A leucine on a helix of the target, a DUF4140 domain-containing protein from Actinomycetes, lies where a helix and a strand of a 68-residue minibinder meet its surface. All structures here are computed, and every verdict on binding is a prediction from a modelled interface rather than a measurement.

Target sequence: MNARRHRPALGIVELAVDPSDVDRETYPVRMRLTRPLTPYEVDGLAVSEPGLRSEGDAIVLPHARLDDVAREVDQWTARLERVQARAHELEGETWMADERRLAEQGRHGSHLRSQQVDDRGLH

Starting binder: SIFERVKRIIAEGPGVDPGDVLFEIIPFLREEFKKQPWSIRIFFNEDGSIDVLVEENGKEFRGHIPPQ

Predicted starting complex, target first:
């Protein structure tokens, strides 16, 4: 659990816009994060922000305004922290399911255990 | 140039809220877009300060908003 808990905290590093877009009332705002989202984090964020896109270490708010997003950066940071926490829980559940599956596979491979006993000092 | 407008807004701006700074900058960016390529990026530093980076024709200006 500790290795998974040492994943860097999500935060907002940079906001950027395409100059060609700012002539519009709303436009895409690119929000670069401290790291890429994990698949669980993408799924969790999509629940609350269905129009949002994930692109590498960034997310794109397709219909926003740079000034508004900048004013709301603390709200966005809190939202990202909640998404990270929920994703961490789901990853923990998956980890436990995988551990049970591997233990069952190890049981089916128990006929190879006599070979491992012969090599037991190598672990 | 866009650099001089951004510099003046940061130095004379109504406050340190990045949204207020950008609210004043964006109308100028819309007008300048018709003339030449530019970009604006905003960086949020660990100490709570904010850097505004404006690029125009390969040149770069960086404004700094100190932490609250």

The binder's first strand pairs with the target strand running from Val13 to Val17, while its second helix lies against that leucine, Leu66, and the neighbouring Asp67. A binder loop between the two faces target Pro19. Each mutant makes one substitution in the incumbent, the best binder so far, and is compared with it.

## Mutant 1: P18W

Pro18, in the binder's second helix, only grazes target Ala70. Judged against the incumbent, P18W confers diminished predicted binding. The mutant cannot be placed reliably, and the loss might reflect either tryptophan's bulk or the removal of proline's backbone constraint.

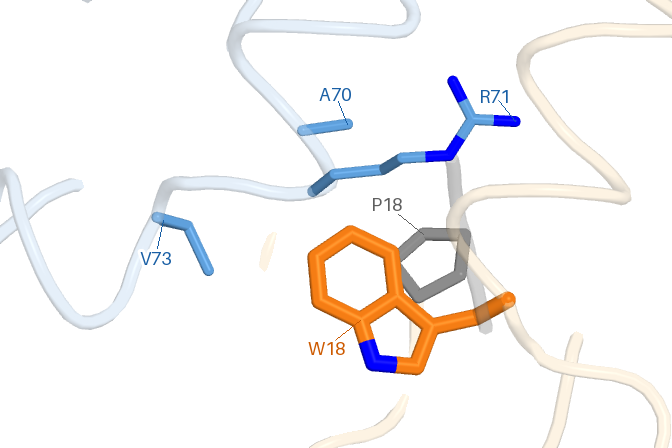
P18W overlaid on the incumbent's pose, with the old side chain gray, the new one orange, and target Ala70, Arg71 and Val73 blue. In every panel, a dashed line is a polar contact in that particular model; a bond that most other predictions lack is treated as absent in the text.

## Mutant 2: F44L

Binder strand residue Phe44 rests against target Ile12, Leu15 and Val73 and shares a backbone hydrogen bond with Val13. After F44L, the binder is predicted to hold on more loosely than the incumbent. Its position is uncertain, but leucine is plausibly too small to cover this hydrophobic patch.

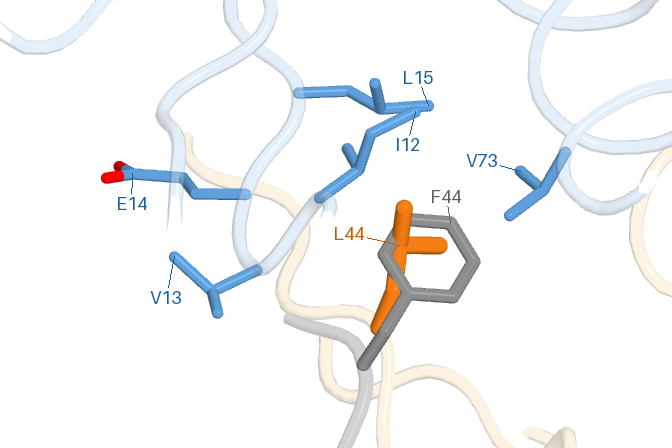
F44L beside target Ile12, Val13, Leu15 and Val73.

## Mutant 3: W38Q

Trp38, in the binder loop, lies against target Pro19 and Val22. Checked in silico, W38Q looks like a downgrade. No dependable arrangement emerges, though a polar amide is probably a poor partner for these nonpolar residues.

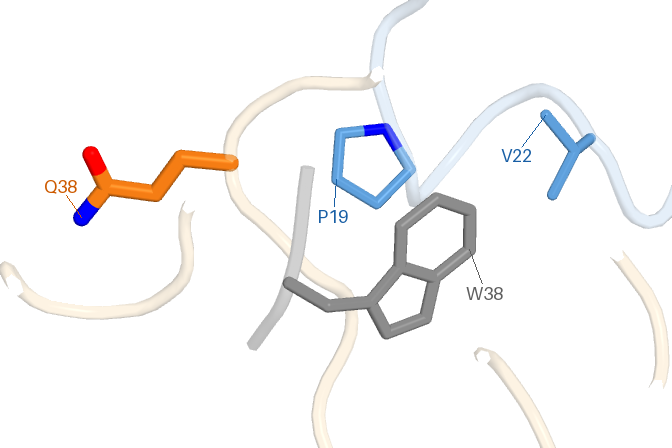
W38Q overlaid on the incumbent's pose, near target Pro19 and Val22.

## Mutant 4: S39V

Ser39, on the binder strand, brushes target Pro19. Relative to the incumbent, S39V weakens computed binding. The model does not settle on a placement, and so marginal an original contact leaves the loss unexplained.

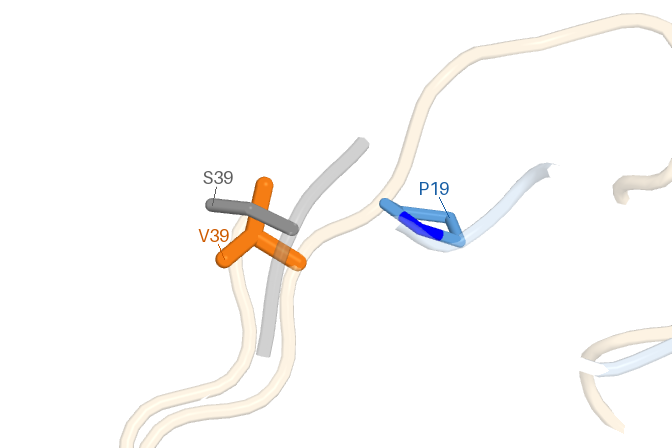
S39V next to target Pro19.

## Mutant 5: I42H

Binder Ile42 pairs its strand backbone with target Leu15 and sets its side chain against Leu66. With I42H, the modelled grip is far looser. The complex is poorly defined, and a polar ring presumably cannot replace isoleucine's hydrophobic fit.

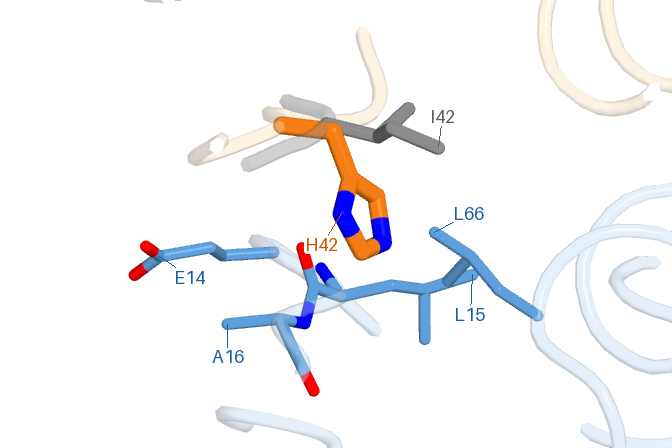
I42H overlaid on the incumbent's pose, near target Leu15 and Leu66.

## Mutant 6: I40Y

Ile40, also on the binder strand, lightly touches target Leu15, Ala16, Val17 and Leu66. In computation, I40Y appears a large step down. No trustworthy geometry results, but the space between the target's strand and helix may be too narrow for an aromatic ring.

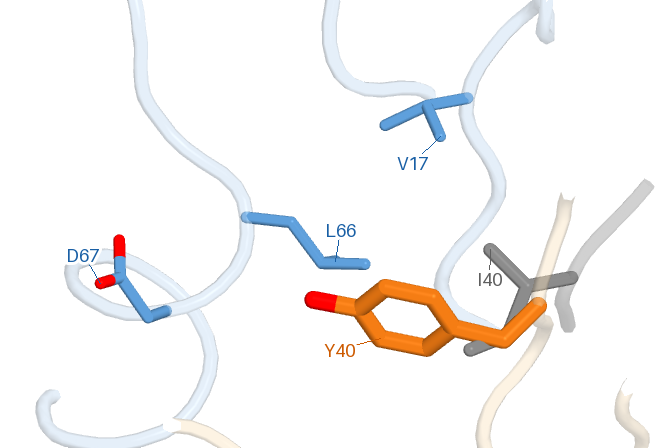
I40Y with target Val17, Leu66 and Asp67.

## Mutant 7: R41G

Binder strand residue Arg41 lies along target Glu14 and forms a salt bridge with it. Against the incumbent, R41G confers greatly diminished predicted binding. New contacts cannot be assigned. Glycine removes the charged side chain and may also make the strand too flexible to pair well.

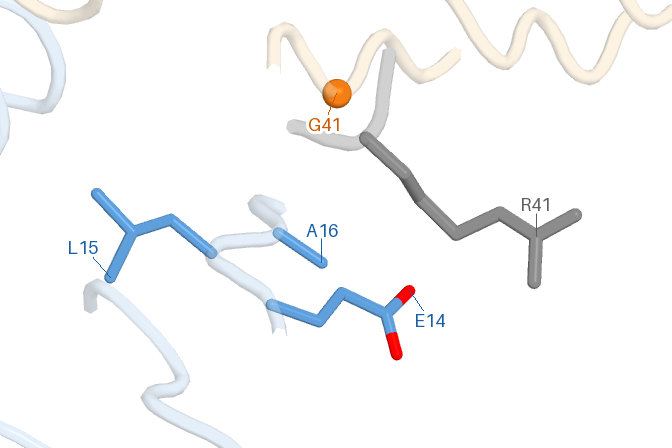
R41G overlaid on the incumbent's pose, opposite target Glu14, Leu15 and Ala16.

## Mutant 8: R41T

R41T exchanges the same partner of target Glu14 for threonine. The binder is then expected to hold on less tightly than the incumbent. Its placement is again doubtful. Threonine generally suits strands, so the loss suggests that length or positive charge matters here.

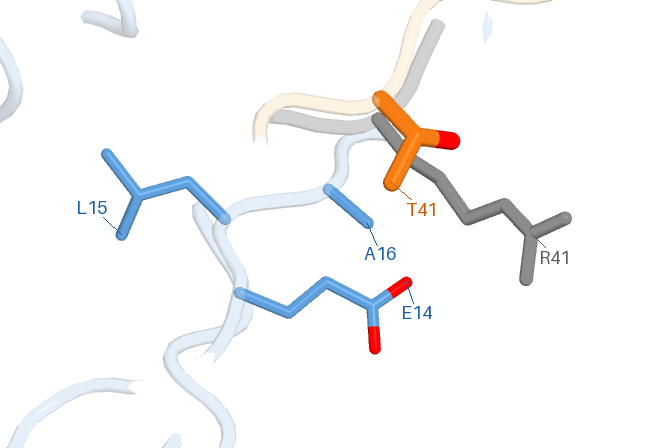
R41T opposite target Glu14, Leu15 and Ala16.

## Mutant 9: R30L

Arg30, on the binder's second helix, touches target Val22 and hydrogen-bonds to the backbone of Val22 and Arg24, close to the like charge of Arg65. Tested in silico, R30L looks like a large upgrade, and it becomes the incumbent.

Leu30 settles against target Leu66 and Asp67, probably trading repulsion for hydrophobic contact. Elsewhere, binder Phe23 shifts from target Asp67 to Ala70, binder Phe33 and Pro37 gain target Asp18 and Pro19 respectively, and binder Asp20 loses its salt bridge to target Arg71.

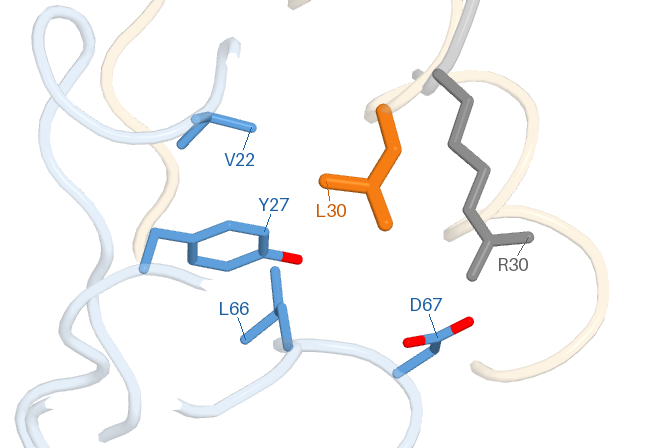
R30L, with the old binder overlaid on the new pose, among target Val22, Tyr27, Leu66 and Asp67.

## Mutant 10: I42Q

With Leu30 carried forward, I42Q replaces the binder isoleucine that pairs with target Leu15 and contacts Leu66. Compared with the new incumbent, predicted binding is much diminished. No reliable complex is obtained. As with histidine, polarity beside Leu66 is the likely cost.

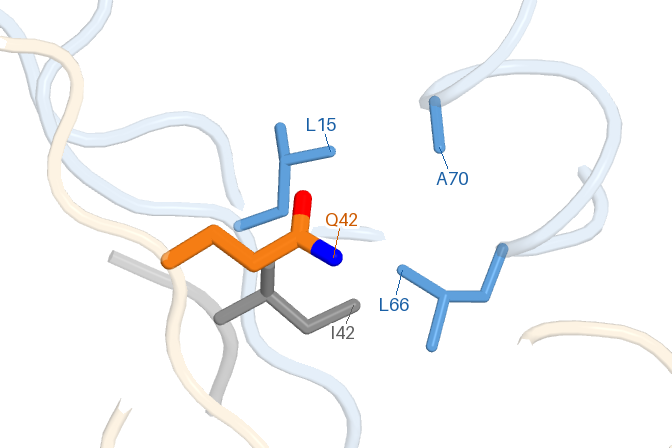
I42Q with target Leu15, Leu66 and Ala70.

## Mutant 11: P37W

Binder loop residue Pro37 now rests on target Pro19. After P37W, the binder is predicted to hold on more loosely. Tryptophan reaches target Pro19, Ser20 and Val22, so lost contact is no explanation; proline may instead help to shape the loop.

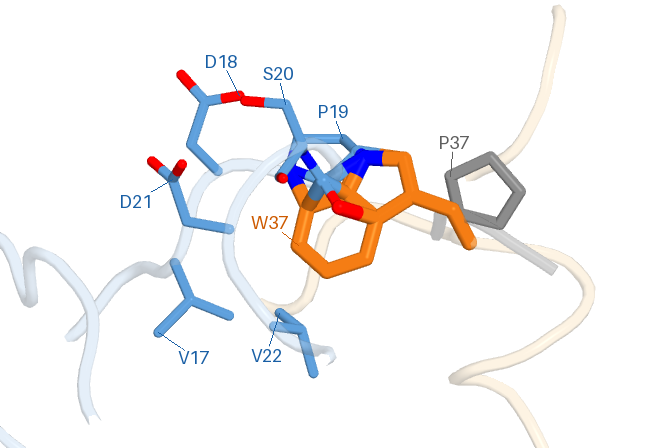
P37W beside target Pro19, Ser20 and Val22.

## Mutant 12: I40W

In this incumbent, binder Ile40 shares a backbone hydrogen bond with target Val17 and nestles against Val17 and Leu66. When modelled, I40W looks like a severe downgrade. Trp40 keeps only Leu66, and binder Phe33 and Pro37 lose target Asp18 and Pro19 respectively. Like tyrosine, tryptophan seems too bulky to let the strands pair fully.

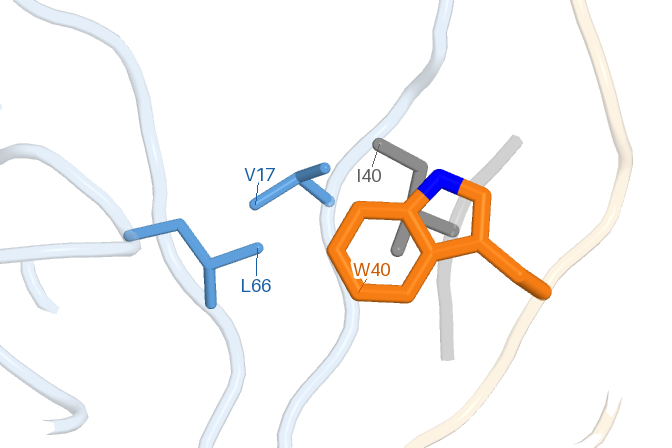
I40W with target Val17 and Leu66.

## Mutant 13: I26S

Ile26, on the binder's second helix, leans on target Asp67. Judged against the incumbent, I26S sharply reduces computed binding. The mutant has no well-supported placement. Serine offers little nonpolar surface and may also destabilize the helix.

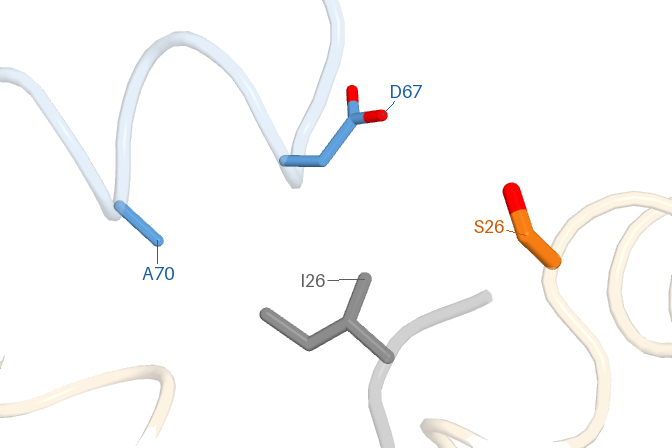
I26S overlaid on the incumbent's pose, near target Asp67 and Ala70.

## Mutant 14: W38M

Binder Trp38 now only skims target Asp18 and Pro19. After W38M, the binder is predicted to hold on more tightly, and this mutant becomes the incumbent.

Met38 itself makes just glancing contact with target Val17, Asp18 and Pro19. Binder Phe33 leaves target Asp18, Pro19 and Val22 for Tyr27, while binder Lys34 approaches the like charge of target Arg65. The gain may therefore be indirect: methionine, nonpolar unlike glutamine and slimmer than tryptophan, could let its neighbours settle better.

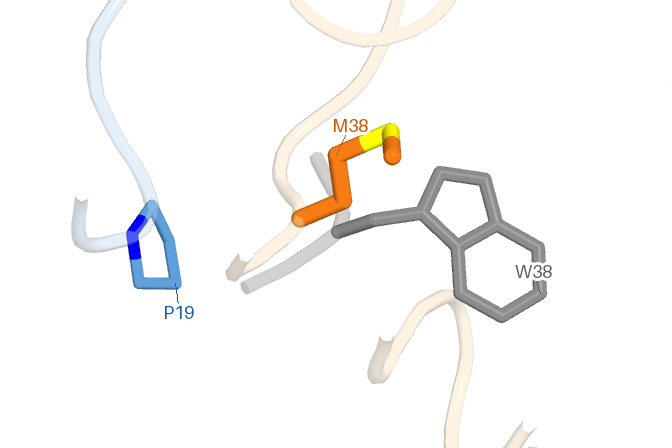
W38M next to target Pro19.

## Mutant 15: P37K

With Leu30 and Met38 in place, binder Pro37 scarcely reaches target Pro19 and Ser20. Checked in silico, P37K looks like a wash, and proline stays. Lys37 forms a salt bridge with target Asp21, which perhaps only offsets the loss of loop rigidity.

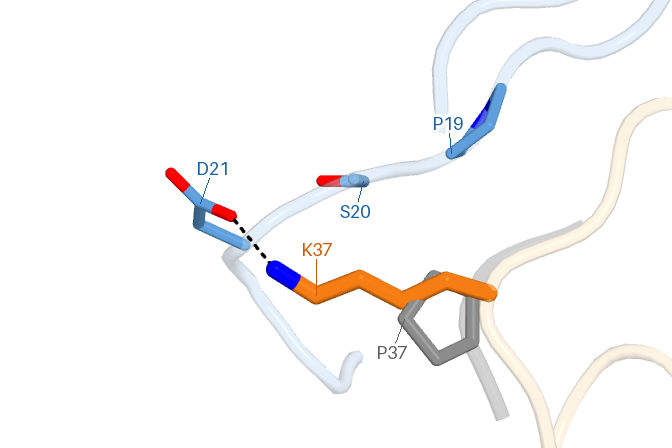
P37K beside target Pro19, Ser20 and Asp21.

## Mutant 16: R41K

Binder Arg41 still forms its salt bridge with target Glu14. Relative to the incumbent, R41K confers essentially no change in predicted binding, and arginine is retained. Lysine only brushes target Glu14, Leu15 and Ala16. Taken with glycine and threonine, this suggests that a long, positive side chain suffices even without a close salt bridge.

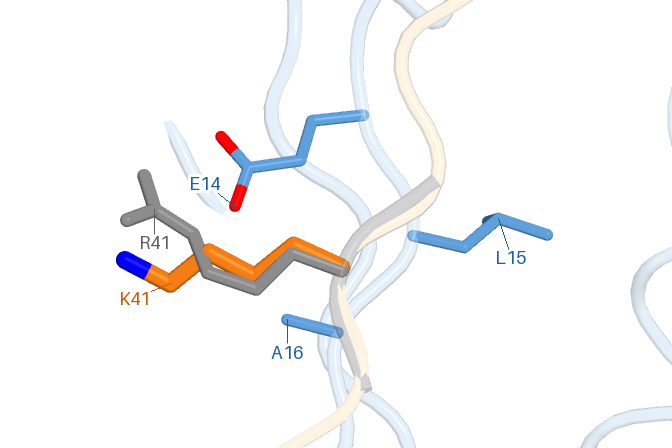
R41K opposite target Glu14, Leu15 and Ala16.

## Mutant 17: L30F

Binder Leu30 sits against target Leu66 and Asp67. With L30F, the modelled hold is far looser than the incumbent's. Phe30 contacts target Tyr27 instead, binder Pro37 regains target Pro19, and binder Lys34 parts from target Arg65. The ring apparently cannot fit where leucine does, so hydrophobicity alone seems insufficient.

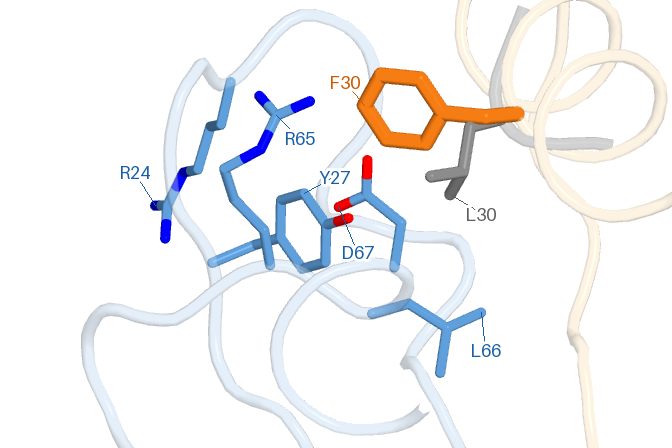
L30F among target Tyr27, Arg65, Leu66 and Asp67.

## Mutant 18: P37L

P37L replaces the binder proline at the fringe of target Pro19 and Ser20. In computation it appears a step down. Leu37 meets target Val22, binder Phe33 regains target Asp18, and binder Lys34 moves clear of target Arg65. As with tryptophan, added nonpolar contact may not repay the loss of proline's constraint.

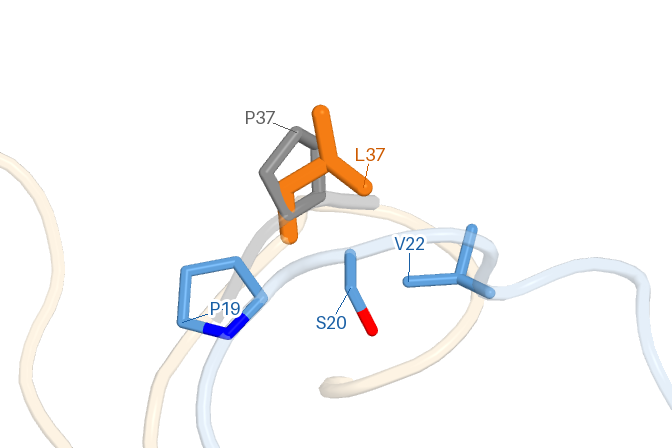
P37L beside target Pro19, Ser20 and Val22.

## Mutant 19: F33W

Phe33, on the binder's second helix, lies against target Val17 and Tyr27. Judged against the incumbent, F33W leaves predicted binding about the same and is not adopted. Trp33 keeps both contacts, adds target Ser20 and hydrogen-bonds to the Asp18 backbone, while binder Lys34 leaves target Arg65. The contacts do not explain why these apparent gains bring no benefit.

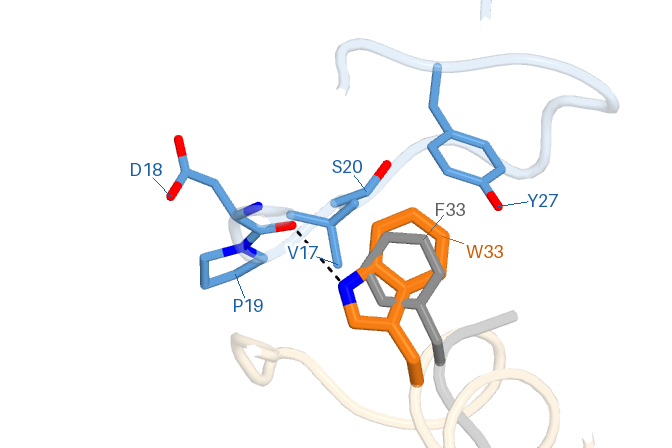
F33W with target Val17, Asp18, Ser20 and Tyr27.

## The resulting interface

The best design of the series is mutant 14, which carries R30L and W38M. Its interface is confidently modelled, and its predicted binding is far better than that of the start.

Final binder: SIFERVKRIIAEGPGVDPGDVLFEIIPFLLEEFKKQPMSIRIFFNEDGSIDVLVEENGKEFRGHIPPQ

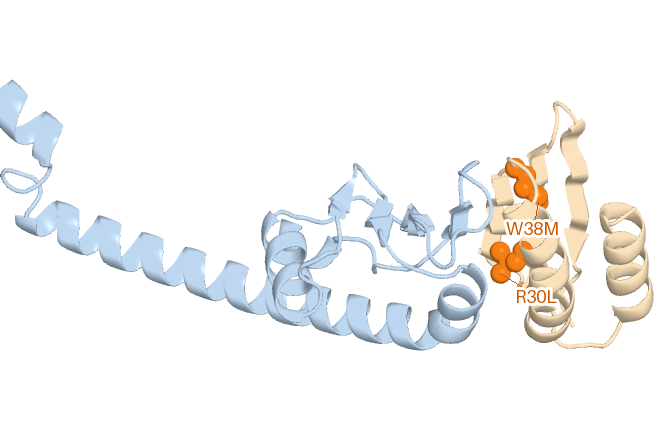
The final complex, with the target pale blue, the binder pale orange, and the side chains from R30L and W38M as orange spheres.

The predictions favor a binder whose strand pairs with target Val17, Leu15 and Val13 through positions 40, 42 and 44. They prefer isoleucine at 40 and 42 against target Leu66, phenylalanine at 44 over target Leu15 and Val73, and arginine or lysine at 41 opposite target Glu14. On the binder helix, they favor aliphatic Ile26 and Leu30 at the target's Leu66 and Asp67, with phenylalanine or tryptophan at 33 against target Val17 and Tyr27. Binder Phe23 and Phe43 also make contact but are untested. Around the edges, the favored binder residues are methionine at 38, proline or lysine at 37, and the original Pro18 and Ser39.

The changes most to avoid, by predicted loss, are aromatic rings at binder positions 30 and 40, arginine at 30 near target Arg65, polar residues at 26 and 42, and glycine at 41. Overall, the models favor an intact strand pairing and closely fitting aliphatic side chains around target Leu66 over added bulk.